Target, sporulation protein YunB from Eubacteriales (possibly a single domain): PAVMKIAEEKLKREATDIIHETALDIYSNEFDYSDMIIIEKDNDGNITMLRADTVKLNYLSSKLVLASNDKIEELQEVGLDVPLGYMSENIVIHNLGPKINIKMNQIGNITSSYESVFESAGINQTRHKIYLNVNMRMKVVIPLNSKDVEIACQIPISETIIVGKIPNTAIELNRP

Starting binder, a 76-residue minibinder: SKEQRRRERAAFEQFPEDVAQAMEDFMEEVARILAGQTGDGVTDETFAKLLKAQDDFHAENKRLEEELEEEVAAIQ

Predicted complex (target, then binder):
């Protein structure tokens, strides 16, 4: 029980770190967060254009999933080391003893989805947040037991305040 | 096998494109909703429309995720 619990916690931490580090690497080396959702405003703060940069969004999602998969495959090959003391209910000795190596296997695939959140931000204002949610499942196997573990990471993409009406855009009327 | 891994990678490459398209469609709908409002600011009616579009967007993302899972399972 304690061994499975710490294995689960270590797995979640390691997988989450892999996903976040991969996202940071992409952002710091390749492009700026602010370029993914294109928003233009007039002098009064009204949105005059709002669209997604699908090329950059596709690149982010594709590269993040593929690079994370590669690193998760490495994690599966190496496994997780858990101190033998975790076989005991005595929490004081959990980090003691030689380590045992726990294997895990990915179940299904790493997937990503965008999440939108609208929040009221005062009179005639709303805050719009966009997140990229990365999800995966892994099976942790120890002697005589196994457990499915879900890993979910949320990566912020955009935050915008929407104020007032949007000026008319003739393009929308010509593009159904 | 090597073929199975290649097909899995192709599916993983297509999925982000589908998700990005869903985002573009969602942002176009948001822009349409905001362009149609007739008062100052975001009214309760406009906010409800935004939440509906958001729900539809989330449902599309879930559908795409399920399709990917089915596609990869069929490869294996």
């Amino acid at each position: 029980p304690a061994v499975m619990k710490i294995a689960e916690e270590k797995l979640k931490r390691e997988a989450t770190d892999i996903i976040h580090e991969t996202a940071l690497d992409i952002y710091s080396n390749e492009f700026d967060y602010s370029d993914m959702i294109i928003i233009e405003k007039d002098n009064d703060g009204n949105i005059t254009m709002l669209r997604a940069d699908t090329v950059k969004l596709n690149y982010l999602s594709s590269k993040l999933v593929l690079a994370s998969n590669d690193k998760i495959e490495e994690l599966q090959e190496v496994g997780l080391d858990v101190p033998l003391g975790y076989m005991s209910e005595n929490i004081v000795i959990h980090n003691l003893g030689p380590k045992i190596n726990i294997k895990m296997n990915q179940i299904g695939n790493i997937t990503s989805s965008y999440e939108s959140v609208f929040e009221s931000a005062g009179i005639n204002q709303t805050r719009h947040k966009i997140y990229l949610n990365v999800n995966m499942r892994m099976k942790v196997v120890i002697p005589l037991n196994s457990k499915d573990v879900e890993i979910a990471c949320q990566i912020p993409i955009s935050e915008t305040i929407i104020v007032g009406k949007i000026p008319n855009t003739a393009i929308e009327l010509n593009r159904p | 096998s090597k073929e199975q891994r290649r097909r899995e990678r192709a599916a993983f490459e297509q999925f982000p494109e589908d998700v990005a398209q869903a985002m573009e469609d969602f942002m176009e709908e948001v822009a349409r909703i905001l362009a149609g409002q007739t008062g100052d600011g975001v009214t309760d009616e406009t906010f409800a429309k935004l939440l509906k579009a958001q729900d539809d967007f989330h449902a599309e993302n879930k559908r795409l995720e399920e399709e990917l899972e089915e596609e990869v399972a069929a490869i294996q």

The site centered on a target strand running from Thr111 to Ser120, where small polar side chains lay among the aromatic rings of Tyr114 and Phe118. Neighboring strands, loops and helices completed the surface, which the binder met with two helices joined by a loop. Every structure, gain, loss and neutral result described here was computed, not measured. Each trial made substitutions in the binder and was compared with the parent sequence, the best design up to that point.

Trial 1 combined L34Q and Q54S. Leu34, in the first helix, rested on target Ile162, while Gln54, in the second, hydrogen-bonded to target Ser116 and the backbone of Val117 and Phe118. Predicted binding was much weaker, and no reliable pose emerged. Serine was probably too short to replace those bonds, though a polar residue beside target Ile162 may also have hurt.

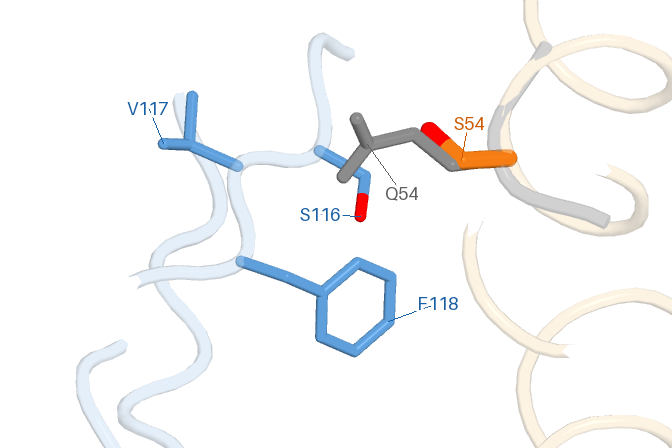
Q54S beside target Ser116, Val117 and Phe118, with the old side chain gray, the new one orange and target residues blue. These views use one predicted model apiece and draw its polar contacts as dashes; the text goes by what most predictions agree on, which may be fewer bonds.

Trial 2 made V42H and F57L. Val42, in the loop, grazed target Asn124, Thr126 and Ile162, and Phe57, in the second helix, lay against target Tyr114 and Ser116. The variant performed about equally in silico and was not kept. His42 found no steady partner and Leu57 made only light contact, suggesting that neither original side chain was indispensable.

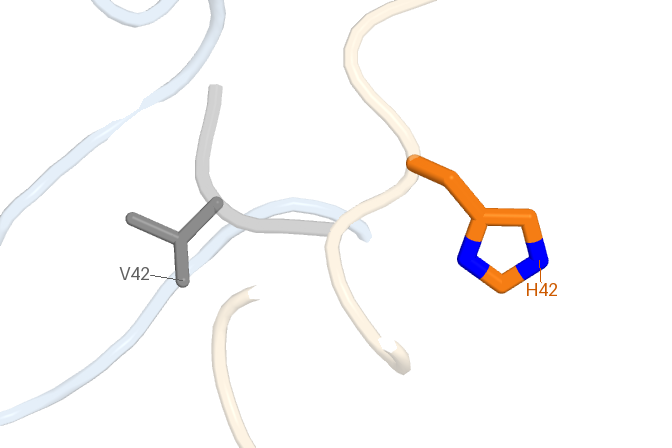
V42H, with the old binder laid onto the new pose and no target residue near enough to draw.

In trial 3, E28D and E65R replaced two glutamates, one in each helix, that lacked steady target contacts. The pair was computed to be favorable and entered the parent sequence. Asp28 brushed target Arg51, while Arg65 hydrogen-bonded to target Thr111, packed against Asn135 and formed a salt bridge with Glu150. Arginine's reach and charge offered a plausible explanation, but its effect was not isolated.

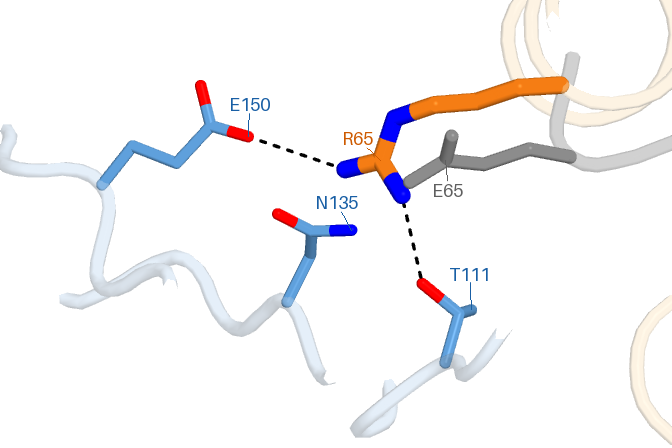
E65R with target Thr111, Asn135 and Glu150.

Trial 4 paired F26I with R65K. Phe26, in the first helix, covered target Ser116 and Phe118, and Arg65 held the contacts just described. The variant underperformed severely in silico and could not be placed with confidence. Since lysine preserved the charge, loss of the flat ring against target Phe118 seemed the likelier cause.

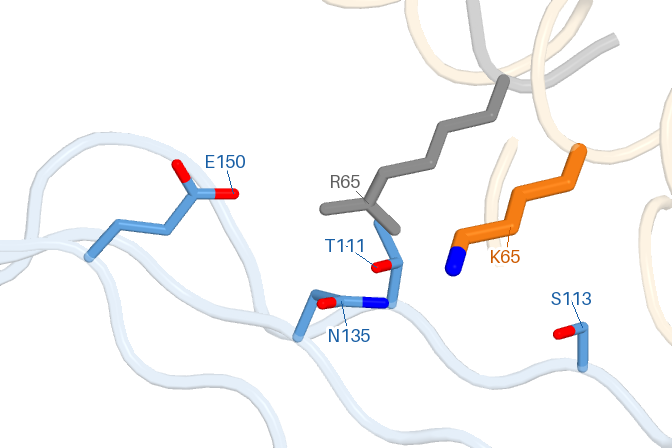
R65K with target Thr111, Ser113, Asn135 and Glu150.

Trial 5 introduced L34M and V42A. In the parent sequence, Leu34 packed against target Ile162 and Ile166, and Val42 against target Thr126. Predicted binding was weaker. Met34 only skimmed target Ile162, Ala42 leaned on target Asn124, and the Arg65 salt bridge disappeared. Because histidine had been tolerated at 42, looser hydrophobic packing at 34 was a reasonable suspect.

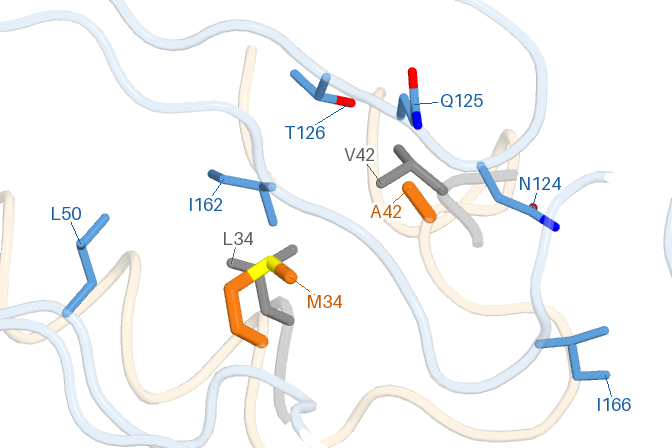
V42A and L34M with target Asn124, Thr126, Ile162 and Ile166.

Trial 6 tested V19I and H58N. Val19, in the first helix, sat against target Ser113 and Tyr114. His58, in the second, touched target Glu115 and hydrogen-bonded to the Ser116 backbone. The combination was computed to be highly unfavorable, leaving the pose uncertain. Isoleucine may have crowded the strand, or asparagine may have fallen short of its backbone.

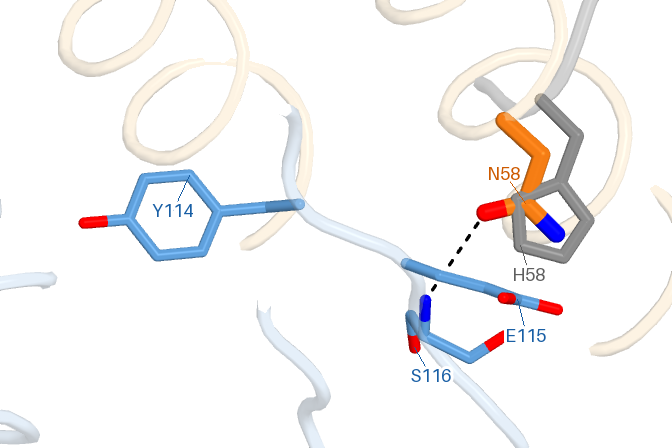
H58N with target Tyr114, Glu115 and Ser116.

Trial 7 altered the loop with D40M and G41T. The backbone of Asp40 hydrogen-bonded to target Asn124, and Gly41 lay lightly against target Asn124, Gly164 and Lys165. This variant underperformed in silico. Met40 packed on target Pro167 without the earlier bond, Thr41 made only glancing contacts, and binder Phe12, Phe15 and Val19 lost contacts with the central strand. Replacing a flexible glycine and its neighbor may have changed how the whole binder sat.

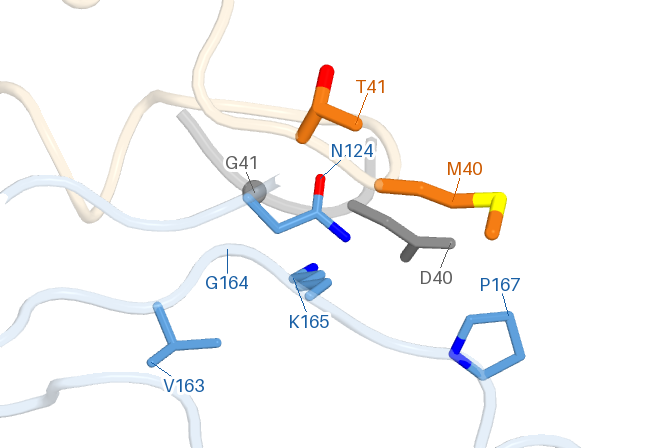
D40M and G41T with target Asn124, Gly164, Lys165 and Pro167.

Trial 8 brought together G41S and Q54V, changing the lightly touching loop glycine and the glutamine bonded to target Ser116, Val117 and Phe118. Predicted binding was far weaker, with no dependable pose. Valine's side chain cannot form hydrogen bonds, so the result agreed with trial 1 in suggesting a need for glutamine's long polar reach, although losing Gly41 could have contributed.

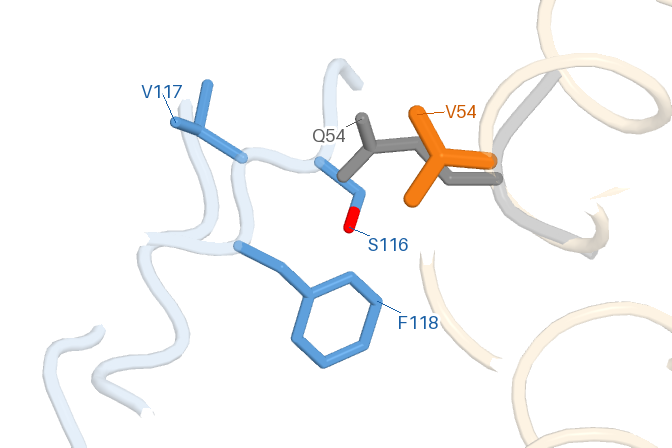
Q54V with target Ser116, Val117 and Phe118, the variant laid onto the earlier design's pose.

Trial 9 made F15Q and R32S in the first helix. Phe15 rested on target Thr111, whereas Arg32 had no steady partner. The pair was computed to be roughly neutral, and the parent sequence stayed. Gln15 hydrogen-bonded to the backbone of target Ser112, perhaps compensating for the missing ring, and Ser32 remained unengaged. Binder Arg65 lost its salt bridge, which suggested that this bridge mattered little.

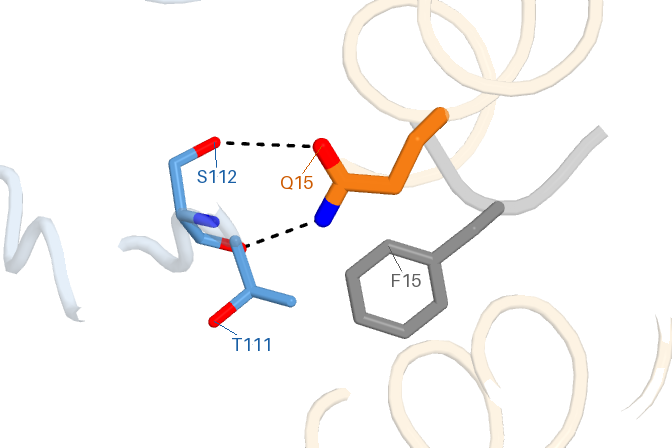
F15Q with target Thr111 and Ser112.

Trial 10 placed L50V and F57M in the second helix. Binder Leu50 packed against target Phe118, and Phe57 spanned target Tyr114 to Ser116. The variant underperformed badly in silico, and its pose was unresolved. Position 57 had already accepted leucine, so suspicion fell on Val50, which is shorter than leucine and less suited to a helix.

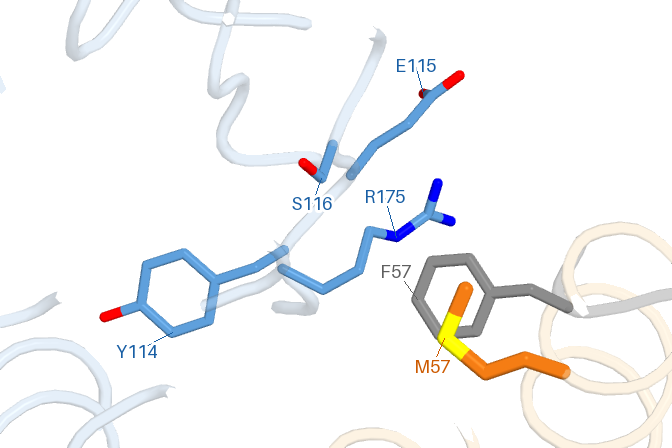
F57M with target Tyr114, Glu115, Ser116 and Arg175.

Trial 11 introduced P16N and E17K in the first helix. Both old residues grazed target Asn58, and Pro16 also brushed target Ser62. Predicted binding was much stronger, and both substitutions joined the parent sequence. Asn16 hydrogen-bonded to the backbone of target Ile110 and Ser112 and packed against Thr111, while Lys17 made no steady contact. An amide can satisfy exposed backbone groups as proline cannot, making Asn16 the likelier, though unproven, source of the gain.

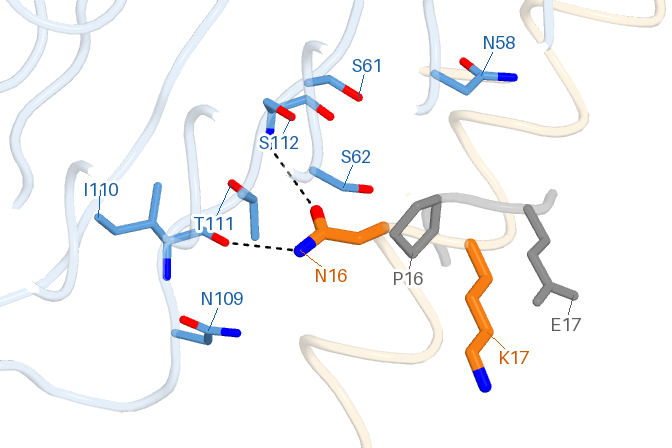
P16N and E17K with target Asn58, Ser62, Ile110, Thr111 and Ser112.

Trial 12 combined V19Y and F47M. Val19 touched target Ser113, and Phe47, in the second helix, covered target Phe118, Glu119, Ser120 and Thr126. The pair was computed to be strongly unfavorable, and no trustworthy pose was found. Tyrosine may have been too bulky at 19, as was suspected of isoleucine, and methionine may have filled the ring's broad footprint poorly.

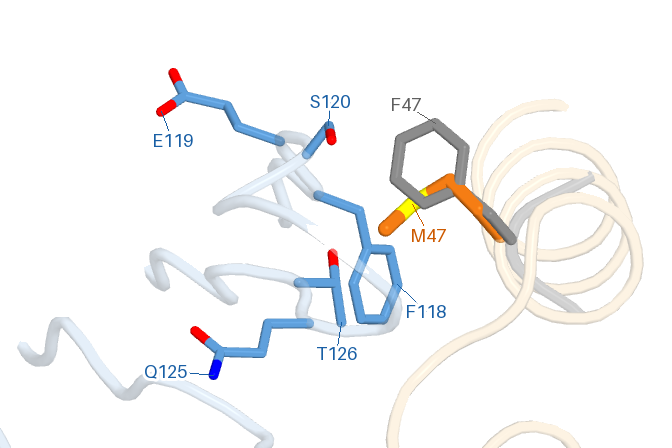
F47M with target Phe118, Glu119, Ser120 and Thr126, the variant laid onto the earlier design's pose.

Trial 13 tested E8A and H58Q. Glu8, early in the first helix, skimmed target Ile107 and Gly108, while His58 met target Glu115 and the Ser116 backbone. Predicted binding fell sharply. Ala8 had no steady contact, Gln58 kept the backbone bond but not the packing, and binder Arg65 lost its bond to target Thr111. Histidine's ring may have mattered, but these modest changes did not explain so large a drop.

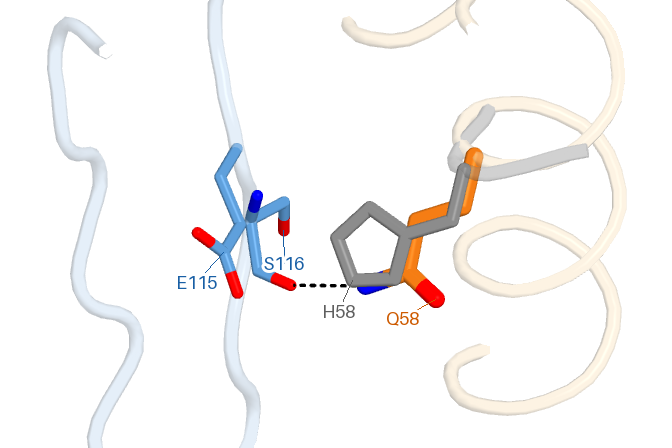
H58Q with target Glu115 and Ser116.

Trial 14 paired D40Y with L50I. Asp40 made a backbone hydrogen bond to target Asn124 and a salt bridge with Lys165, and binder Leu50 lay on target Phe118. In silico the variant underperformed by a wide margin, without a credible pose. Tyrosine removed the loop's negative charge, and isoleucine, like valine, branches close to the backbone and may have fitted poorly at 50.

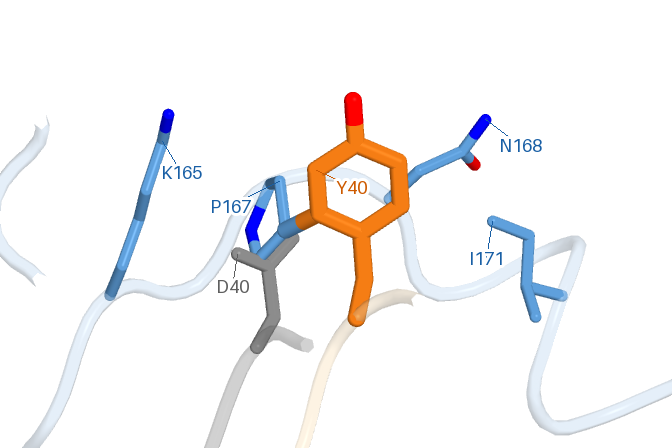
D40Y with target Lys165, Pro167, Asn168 and Ile171.

Trial 15 made M23Q and M27W in the first helix. Met23 packed against target Leu57 and Tyr114, and Met27 against target Met36, Thr54 and His128. The substitutions were computed to be unfavorable. Gln23 hydrogen-bonded to target Asn58, and Trp27 spread over target Ile37, Leu50, Arg51, Ala52, Thr54 and His128. However, the binder shifted, separating its Val30 from target Phe118 and breaking the Asp40 backbone bond. The large indole may have gained local contact at the expense of the overall fit.

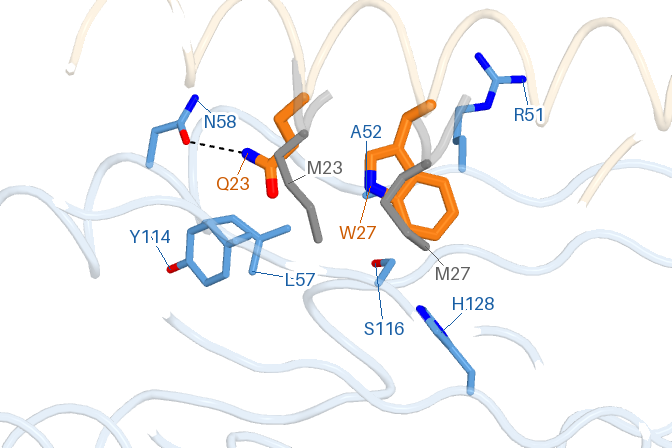
M27W and M23Q with target Arg51, Ala52, Leu57, Asn58, Tyr114 and His128.

Trial 16 joined F15S to L50V, shrinking side chains that rested on target Thr111 and Phe118, respectively. Predicted binding was much weaker, and the pose could not be established. Every replacement of binder Leu50 had accompanied such a loss, pointing to a preference for leucine's shape, though serine at 15 may have added to the damage.

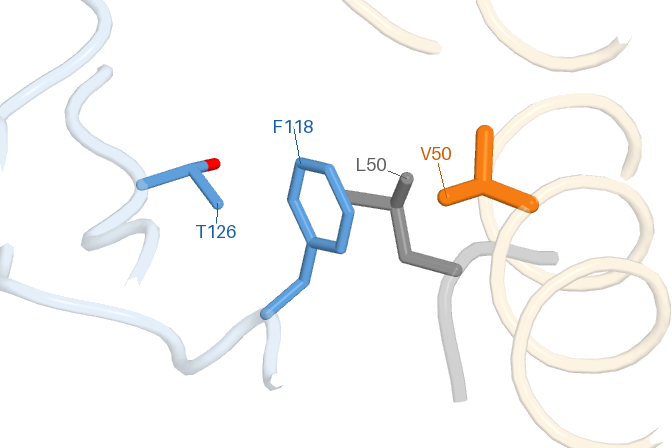
L50V with target Phe118 and Thr126.

Trial 17 introduced F15L and A35S. Phe15 lay on target Thr111, and Ala35, late in the first helix, on target Leu50. The variant greatly underperformed in silico. Leu15 scarcely reached its partner, Ser35 lost steady contact, and the binder moved, breaking both Asn16 hydrogen bonds to the target backbone. Their loss probably mattered, but which substitution caused the movement was unclear.

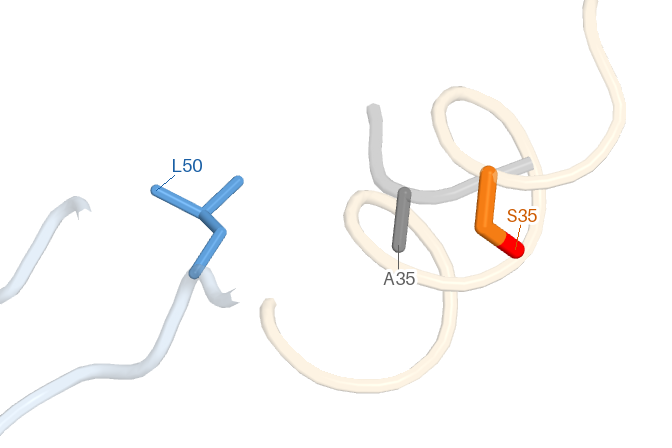
A35S with target Leu50.

Trial 18 combined F57Y and R65E. Phe57 packed against target Tyr114 and Ser116, and Arg65 hydrogen-bonded to target Thr111 and Asn135. The variant outperformed the parent sequence in silico and replaced it. Tyr57 still packed on target Tyr114 and now hydrogen-bonded to its backbone, while binder Asn61 lost its own bond there. Glu65 had no steady contact. The added hydroxyl plausibly explained the gain, and arginine appeared dispensable in this setting, casting doubt on its role in trial 3.

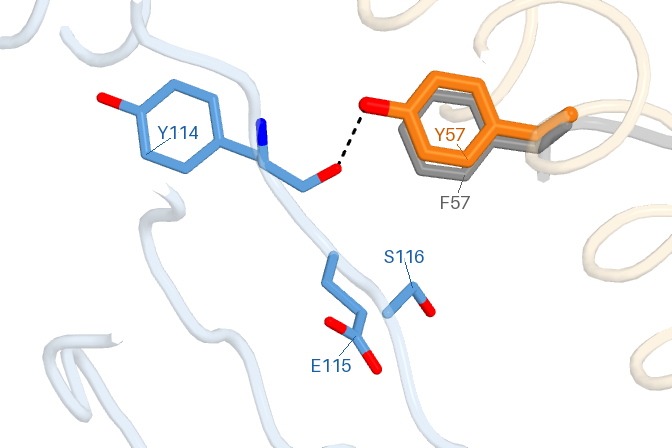
F57Y with target Tyr114, Glu115 and Ser116.

The best design overall came from trial 18: SKEQRRRERAAFEQFNKDVAQAMEDFMDEVARILAGQTGDGVTDETFAKLLKAQDDYHAENKRLEEELEEEVAAIQ

It carried P16N, E17K, E28D and F57Y, with position 65 restored to glutamate. Its predicted binding was far stronger than that of the starting binder, and its interface was modelled with confidence.

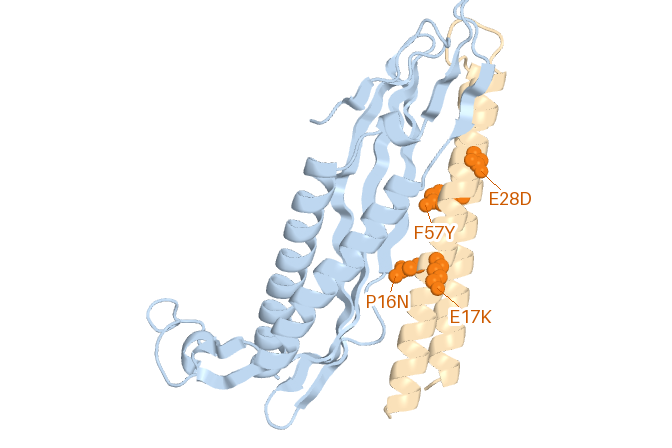
The final complex, with the target pale blue, the binder pale orange and side chains differing from the start as orange spheres.

Because substitutions came in pairs, the preferences at single positions remained inferences. The predictions favored polar side chains able to reach the target backbone along the central strand: binder Asn16 at target Ile110 and Ser112, Tyr57 at Tyr114, His58 at Ser116, and Gln54 at Val117 and Phe118. They also favored a hydrophobic cover for target Phe118, supplied by binder Phe26, Val30, Phe47 and Leu50. Around these, the favored binder kept phenylalanines at 12 and 15 against target Thr111, a compact valine at 19, flexible methionines at 23 and 27, leucine at 34 against target Ile162, and Asp40 and Gly41 in the loop.

The predictions argued against shortening Gln54, replacing His58 with an amide, removing the rings at 26 or 47, placing valine or isoleucine at 50, and adding bulk at 19, 27 or the 40–41 segment. Above all, they favored hydrogen bonds to the target backbone that left the surrounding hydrophobic fit intact.